# Minibinder substitutions against lactoylglutathione lyase

The target was lactoylglutathione lyase from Eubacteriales.

Target sequence: MAKITAIGHLGFNVKDMDETIKFYTKALGFKYGFTIEKDGKPWIEYYKACDNQFFEFFYGGSGDAPAAGQSYAHVCLEVDDMEAYVKQIEAAGYELDIRPKMGGDGNIQAWVVDPDGNRIELMQMSPTSKQRTC

Starting binder sequence: QREDRVEWFLRRAKIFDEDSIEHMLEQFLENATEEERKRLAELLKQSDDEQMKEVLEMIEEYLKEQ

Computed backbone of the complex, before any changes:
Amino acid sequence: MAKITAIGHLGFNVKDMDETIKFYTKALGFKYGFTIEKDGKPWIEYYKACDNQFFEFFYGGSGDAPAAGQSYAHVCLEVDDMEAYVKQIEAAGYELDIRPKMGGDGNIQAWVVDPDGNRIELMQMSPTSKQRTC
Amino acid sequence: QREDRVEWFLRRAKIFDEDSIEHMLEQFLENATEEERKRLAELLKQSDDEQMKEVLEMIEEYLKEQ
């Protein structure tokens, strides 16, 4: 029986690619993957959040923030060391939207917002978190 | 109109860490024209930036192996 084997990437329409790439690389630590061209111009830039997990960024986004209550809400990025990761974000010149706080079952969460207004949850998972044990 | 790939490379190289610069440079060198490779090398020779001098060394090593 055929099955899904991975989430291949998340796609984003981006207004200011240079600012977006600065945010995701300098603040969040994403690594360059590759670029797809159209008509001899960069069209889509792919970046790795970690091994085999990509975001793809399309040129030409409107810059409109996601509307409150729309179906897509956020992406969550799992981090290994929240304290160190927050220091990295701040050293790159960015501020958190919501600073680290302890949740149920020991998970630590924080939030940032990218240049297009997309909310991103950051989470350090406890070994007993439901997401790890389900 | 073809985008100036050398200028695009330089914009990204100013942001990227060493791993991403190396990865991007490998792809650039494999796909660039000889003119683009020469132009990038000349622009990098004019830079006082230590990271850009390291990129220049990578280009020179690549060209020796051709």

All structures and binding outcomes here were predicted by computation, and none came from an experiment.

## The loop at binder position 16

F16L was computed to be favorable and became the template. Binder Phe16, in the loop after helix 1, had rested against target Thr25, Tyr32 and Tyr47. Leucine kept Thr25 and Tyr32 but gave up Tyr47, while binder Trp8 gained a hydrogen bond to target Tyr59. A smaller hydrophobic side chain may have let the neighboring helix settle more comfortably.

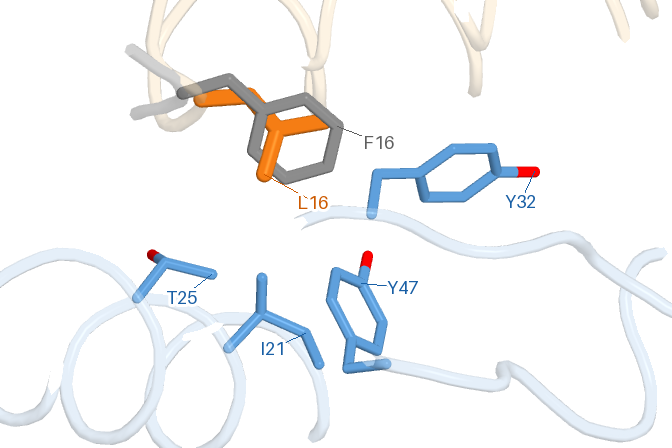
F16L near target Ile21, Thr25, Tyr32 and Tyr47, with the old side chain in gray, the new one in orange and target residues in blue. These views use one predicted model apiece and draw its polar contacts as dashes; a bond that most other predictions lack is treated as absent in the text.

L16Y was computed to be unfavorable, so leucine stayed. Tyrosine reached further, adding target Ile21 and a hydrogen bond to target Tyr47, but binder Trp8 lost its hold on target Glu45. As with phenylalanine, fitting a ring here seemed to come at the expense of helix 1.

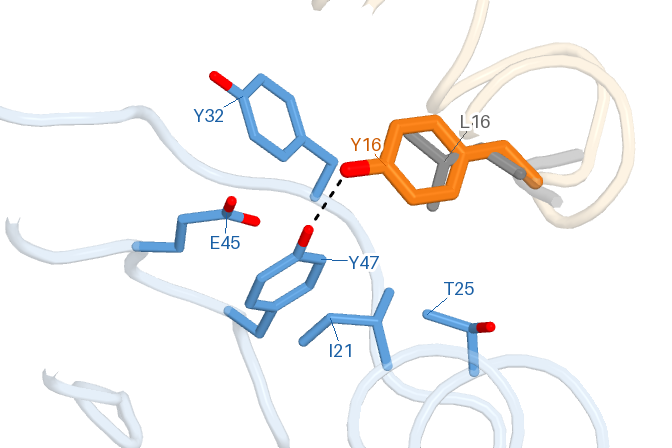
L16Y among target Ile21, Thr25, Tyr32, Glu45 and Tyr47.

## Helix 1 beside target Asp18 and Glu45

For R12N, the computed effect was strongly unfavorable. Binder Arg12 had formed salt bridges with target Asp18 and Glu45, lain against Ile21 and hydrogen-bonded to Tyr59. The short, neutral asparagine only grazed target Ile21 and Tyr47, apparently lacking both the reach and the charge for this acidic site.

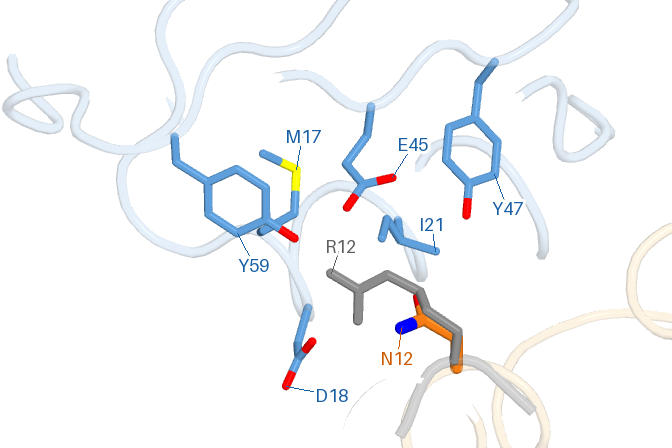
R12N with target Asp18, Ile21, Glu45 and Tyr59.

R12M was also computed to be unfavorable, though less severely, and the template kept arginine. Methionine preserved the contact with target Ile21 but none of the polar interactions. Together, the two mutants suggested that a long nonpolar chain did part of arginine's job and the charged tip did the rest.

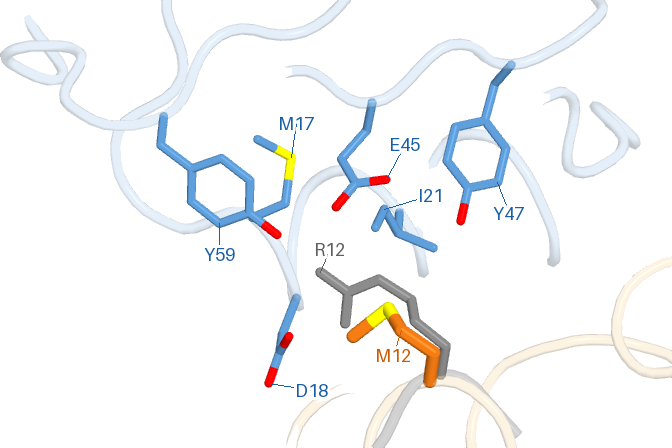
R12M with target Asp18, Ile21, Glu45 and Tyr59.

## Helix 2 along the target strand

The double mutant S20D/H23V was computed to be favorable and became the new template. Binder Asp20 retained serine's contact with target Tyr32, including the hydrogen bond to its backbone, and added a salt bridge to target Lys31. Binder Val23 stayed against Tyr32 but lost histidine's contacts with target Gly33. Farther away, binder Arg2 gained a hydrogen bond to the backbone of target Lys38. The new charge pair was a plausible source of the gain, but neither substitution was tested alone.

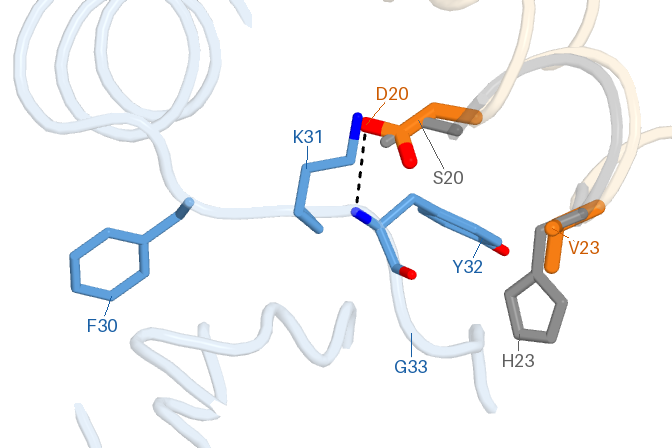
S20D/H23V beside target Phe30, Lys31, Tyr32 and Gly33.

## Helix 3 and the surface around target Tyr32

K38E, in binder helix 3, was computed to be neutral and was not kept. Neither side chain made lasting contact with the target, which probably explained why reversing the charge mattered so little.

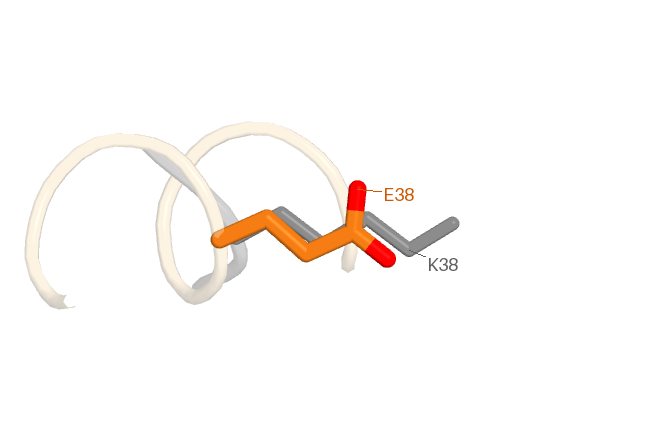
K38E, with no target residue near enough to be drawn.

M24F likewise left predicted binding about the same, and methionine remained. Both side chains leaned on target Tyr32 from helix 2, so the ring found no new partner. Binder Gln27 gained a hydrogen bond to Tyr32, while binder Arg2 lost contacts with target Lys38, Pro42 and Tyr59.

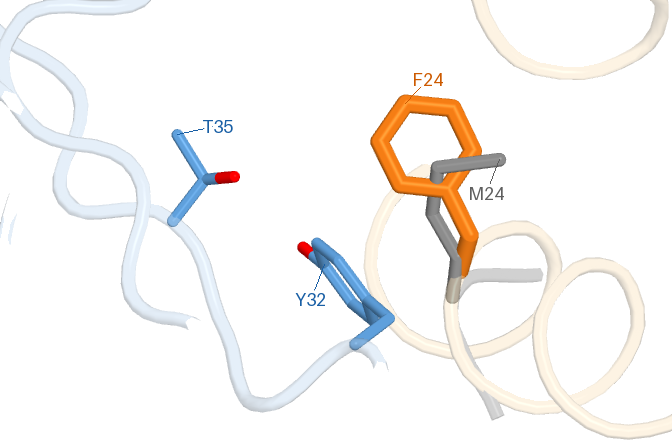
M24F next to target Tyr32 and Thr35.

R5G/L16I was computed to be unfavorable and was set aside. Glycine removed the salt bridge from binder Arg5 to target Glu37, and it also tends to loosen a helix. Isoleucine, which branches closer to the backbone than leucine, only brushed target Tyr32 and its neighbors. Either substitution, or both, could have caused the loss.

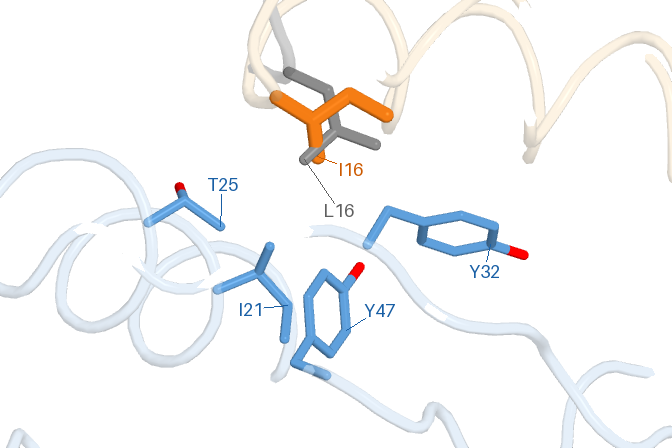
The L16I substitution of R5G/L16I, with target Ile21, Thr25, Tyr32 and Tyr47.

With D19N, the computed outcome was essentially unchanged, and the template stood. Binder Asp19 in helix 2 had only a marginal contact with target Lys31, and asparagine had no stable one. With binder Asp20 already paired to that lysine, the charge at position 19 appeared dispensable.

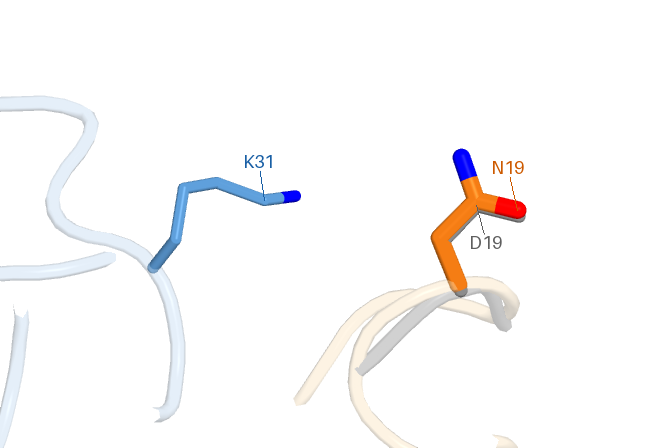
D19N near target Lys31.

## Helix 1 and the N-terminal loop near target Pro42

W8T was computed to be neutral and was not carried forward. Binder Trp8 had spread across target Tyr32, Thr35, Pro42 and Glu45, with hydrogen bonds to Glu45 and Tyr59. Threonine kept only Pro42, although binder Arg12 picked up target Met17. The contacts did not explain why so large a loss was tolerated.

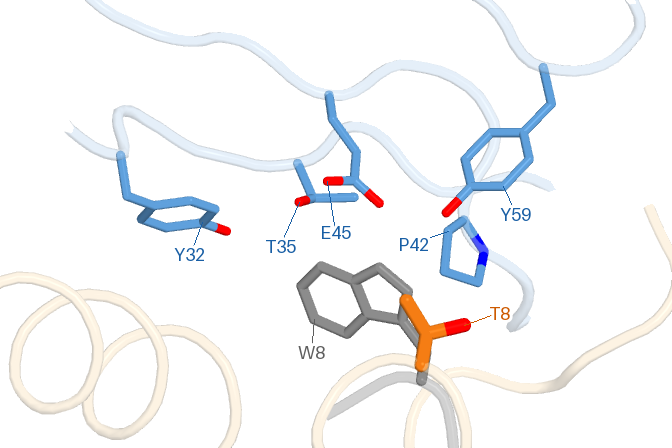
W8T with target Tyr32, Thr35, Pro42, Glu45 and Tyr59.

At the same position, W8D was computed to be unfavorable, leaving tryptophan in place. Aspartate, like threonine, touched only target Pro42, so small size alone seemed an unlikely cause. Its negative charge may have been unwelcome near target Glu45, and aspartate is also a poor helix former.

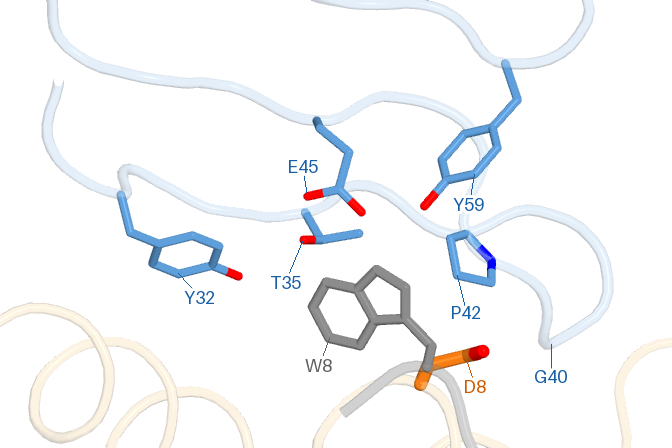
W8D with target Tyr32, Thr35, Pro42, Glu45 and Tyr59.

E3P was computed to be favorable, and this mutant took over as the template. In the binder's N-terminal loop, Glu3 had only skimmed target Lys41 and Pro42, whereas proline sat against target Tyr59. The adjacent binder Arg2 gained packing with target Lys38 and Trp43, though binder Trp8 lost its hydrogen bond to Tyr59. Proline may have stiffened the loop in a useful shape while offering the aromatic ring a nonpolar partner.

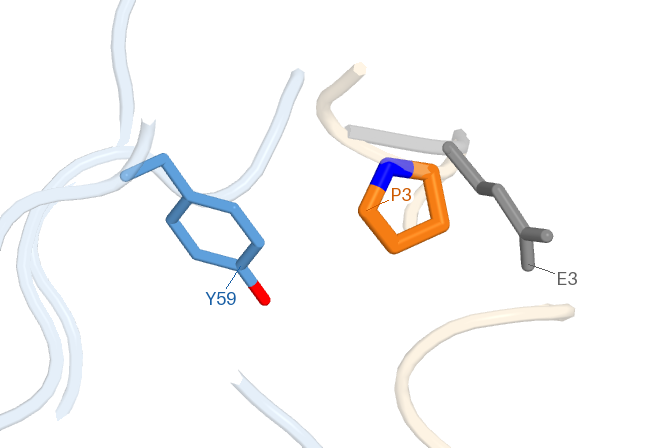
E3P beside target Tyr59.

## The margins of the interface

The computed effect of E26K was negligible, and it was not adopted. Although it lay in binder helix 2, position 26 had no persistent target contact with either charge.

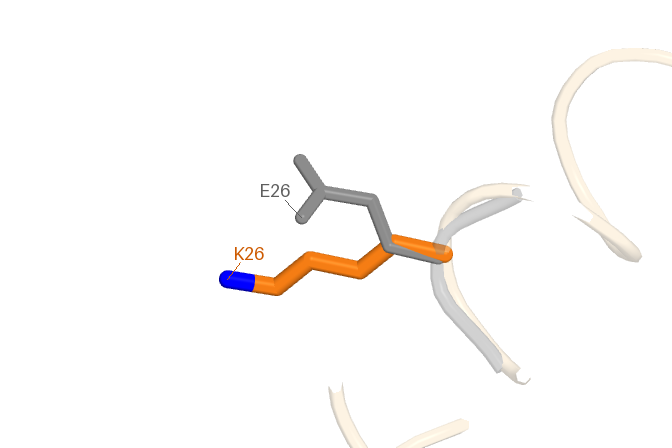
E26K, with no target residue within drawing range.

D4S made no appreciable computed difference and was dropped. Binder Asp4, in the N-terminal loop, had glancing contacts with target Lys41 and Pro42, and serine kept only the latter. Binder Pro3 gained contact with Pro42, without evident benefit.

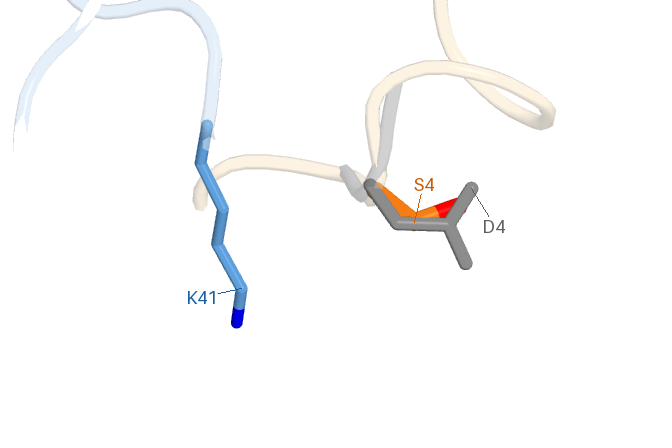
D4S near target Lys41.

D19E was computed to be neutral, so aspartate stayed. The longer glutamate turned a faint contact with target Lys31 into a salt bridge. Because binder Asp17 and Asp20 already engaged that lysine, another acid probably had little to add.

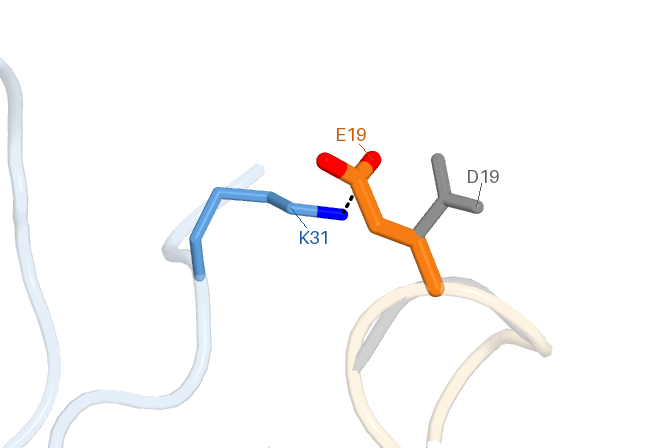
D19E with target Lys31.

## The end of helix 1 against the target helix

I15V/L16Y was computed to be strongly unfavorable, and the template was retained. Binder Ile15 had nestled against target Asp18, Ile21 and Lys22. The shorter valine lost these, touching only target Lys26 and keeping the backbone hydrogen bond to it. Binder Tyr16 again reached target Ile21 and hydrogen-bonded to Tyr47, but left Thr25, while binder Trp8 lost packing with target Thr35 and Glu45. The penalty exceeded that of L16Y alone, hinting that valine added to it, although the templates differed and I15V was never isolated.

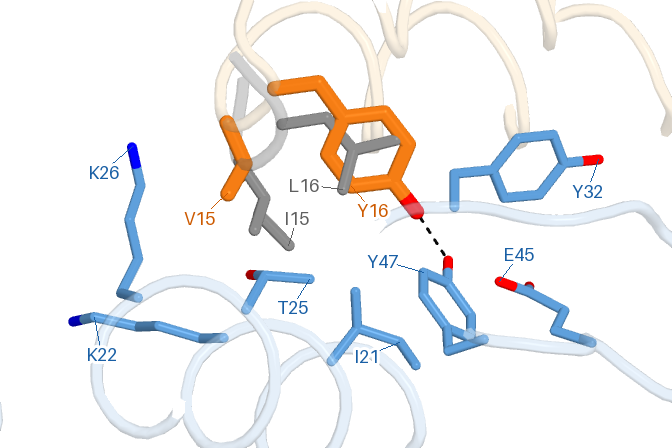
I15V/L16Y among target Ile21, Lys22, Thr25, Lys26, Tyr32 and Tyr47.

## Helix 2 and the helices away from the target

L40A, in binder helix 3, had little computed effect and was not retained. Neither leucine nor alanine held a target contact. Binder Gln27 shifted from target Gly33 and Phe34 to Thr35, with no apparent consequence.

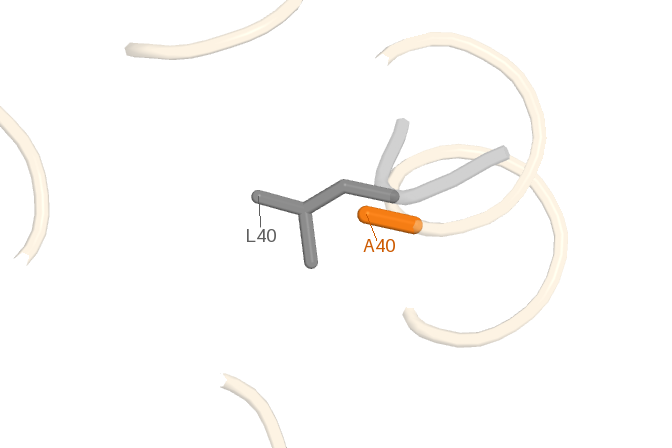
L40A, with no target residue close enough to show.

Computed binding for D19E/E50P was about level with the template, which stayed unchanged. Binder Glu19 again formed a salt bridge with target Lys31, and again no gain followed. Position 50, in binder helix 4, did not engage the target as either glutamate or proline.

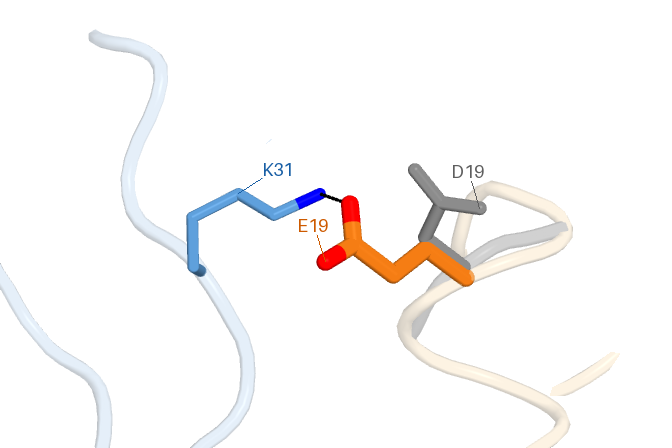
The D19E substitution of D19E/E50P, beside target Lys31.

M24L/K53Q was computed to be neutral and was not taken up. Binder Leu24 lay against target Tyr32 as methionine and phenylalanine had, suggesting that several hydrophobic shapes fitted there. Position 53, in binder helix 4, lacked a lasting target contact before and after.

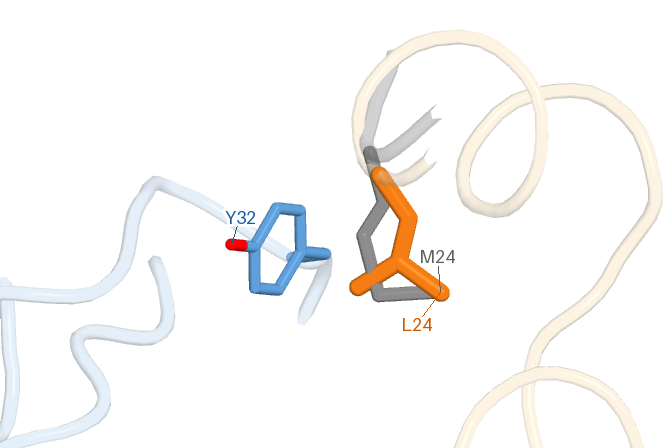
The M24L substitution of M24L/K53Q, against target Tyr32.

## What this target wants from a binder

The best design carried E3P/F16L/S20D/H23V. It was computed to be far more favorable than the starting binder, and its interface was predicted with confidence.

Final binder sequence: QRPDRVEWFLRRAKILDEDDIEVMLEQFLENATEEERKRLAELLKQSDDEQMKEVLEMIEEYLKEQ

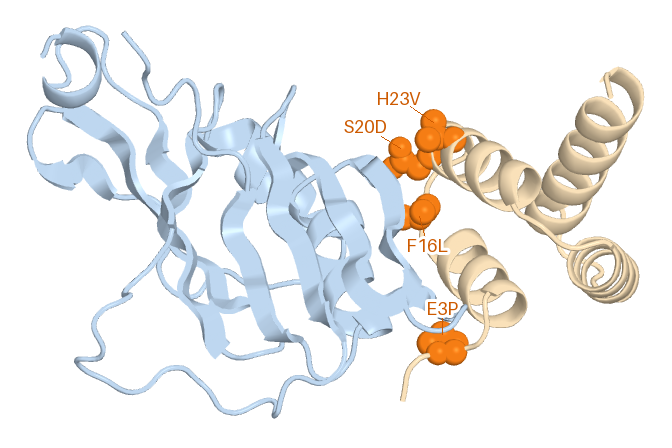
The whole final complex, with the target in pale blue, the binder in pale orange and side chains that differ from the start as orange spheres.

The predictions most clearly favored arginine at binder position 12, long enough to lie along target Ile21 and charged to pair with Asp18 and Glu45. At position 16 they favored leucine against target Thr25 and Tyr32, and at position 3, proline against target Tyr59. Along helix 2 they favored Asp20 and Val23 together, giving an acid for target Lys31 and a nonpolar contact for Tyr32.

Binder Arg5, facing target Glu37, and Ile15, against the target helix, appeared worth keeping, though each was replaced only in a double mutant. Binder Arg2, Arg11, Asp17 and Gln27 also contacted the target but were never varied. Position 24 accepted methionine, leucine or phenylalanine, and position 8 accepted tryptophan or threonine.

The predictions argued against a neutral residue at position 12, an aromatic ring at position 16 and aspartate at position 8. They gave no reward for another salt bridge to target Lys31 from position 19, or for the substitutions tried away from the interface.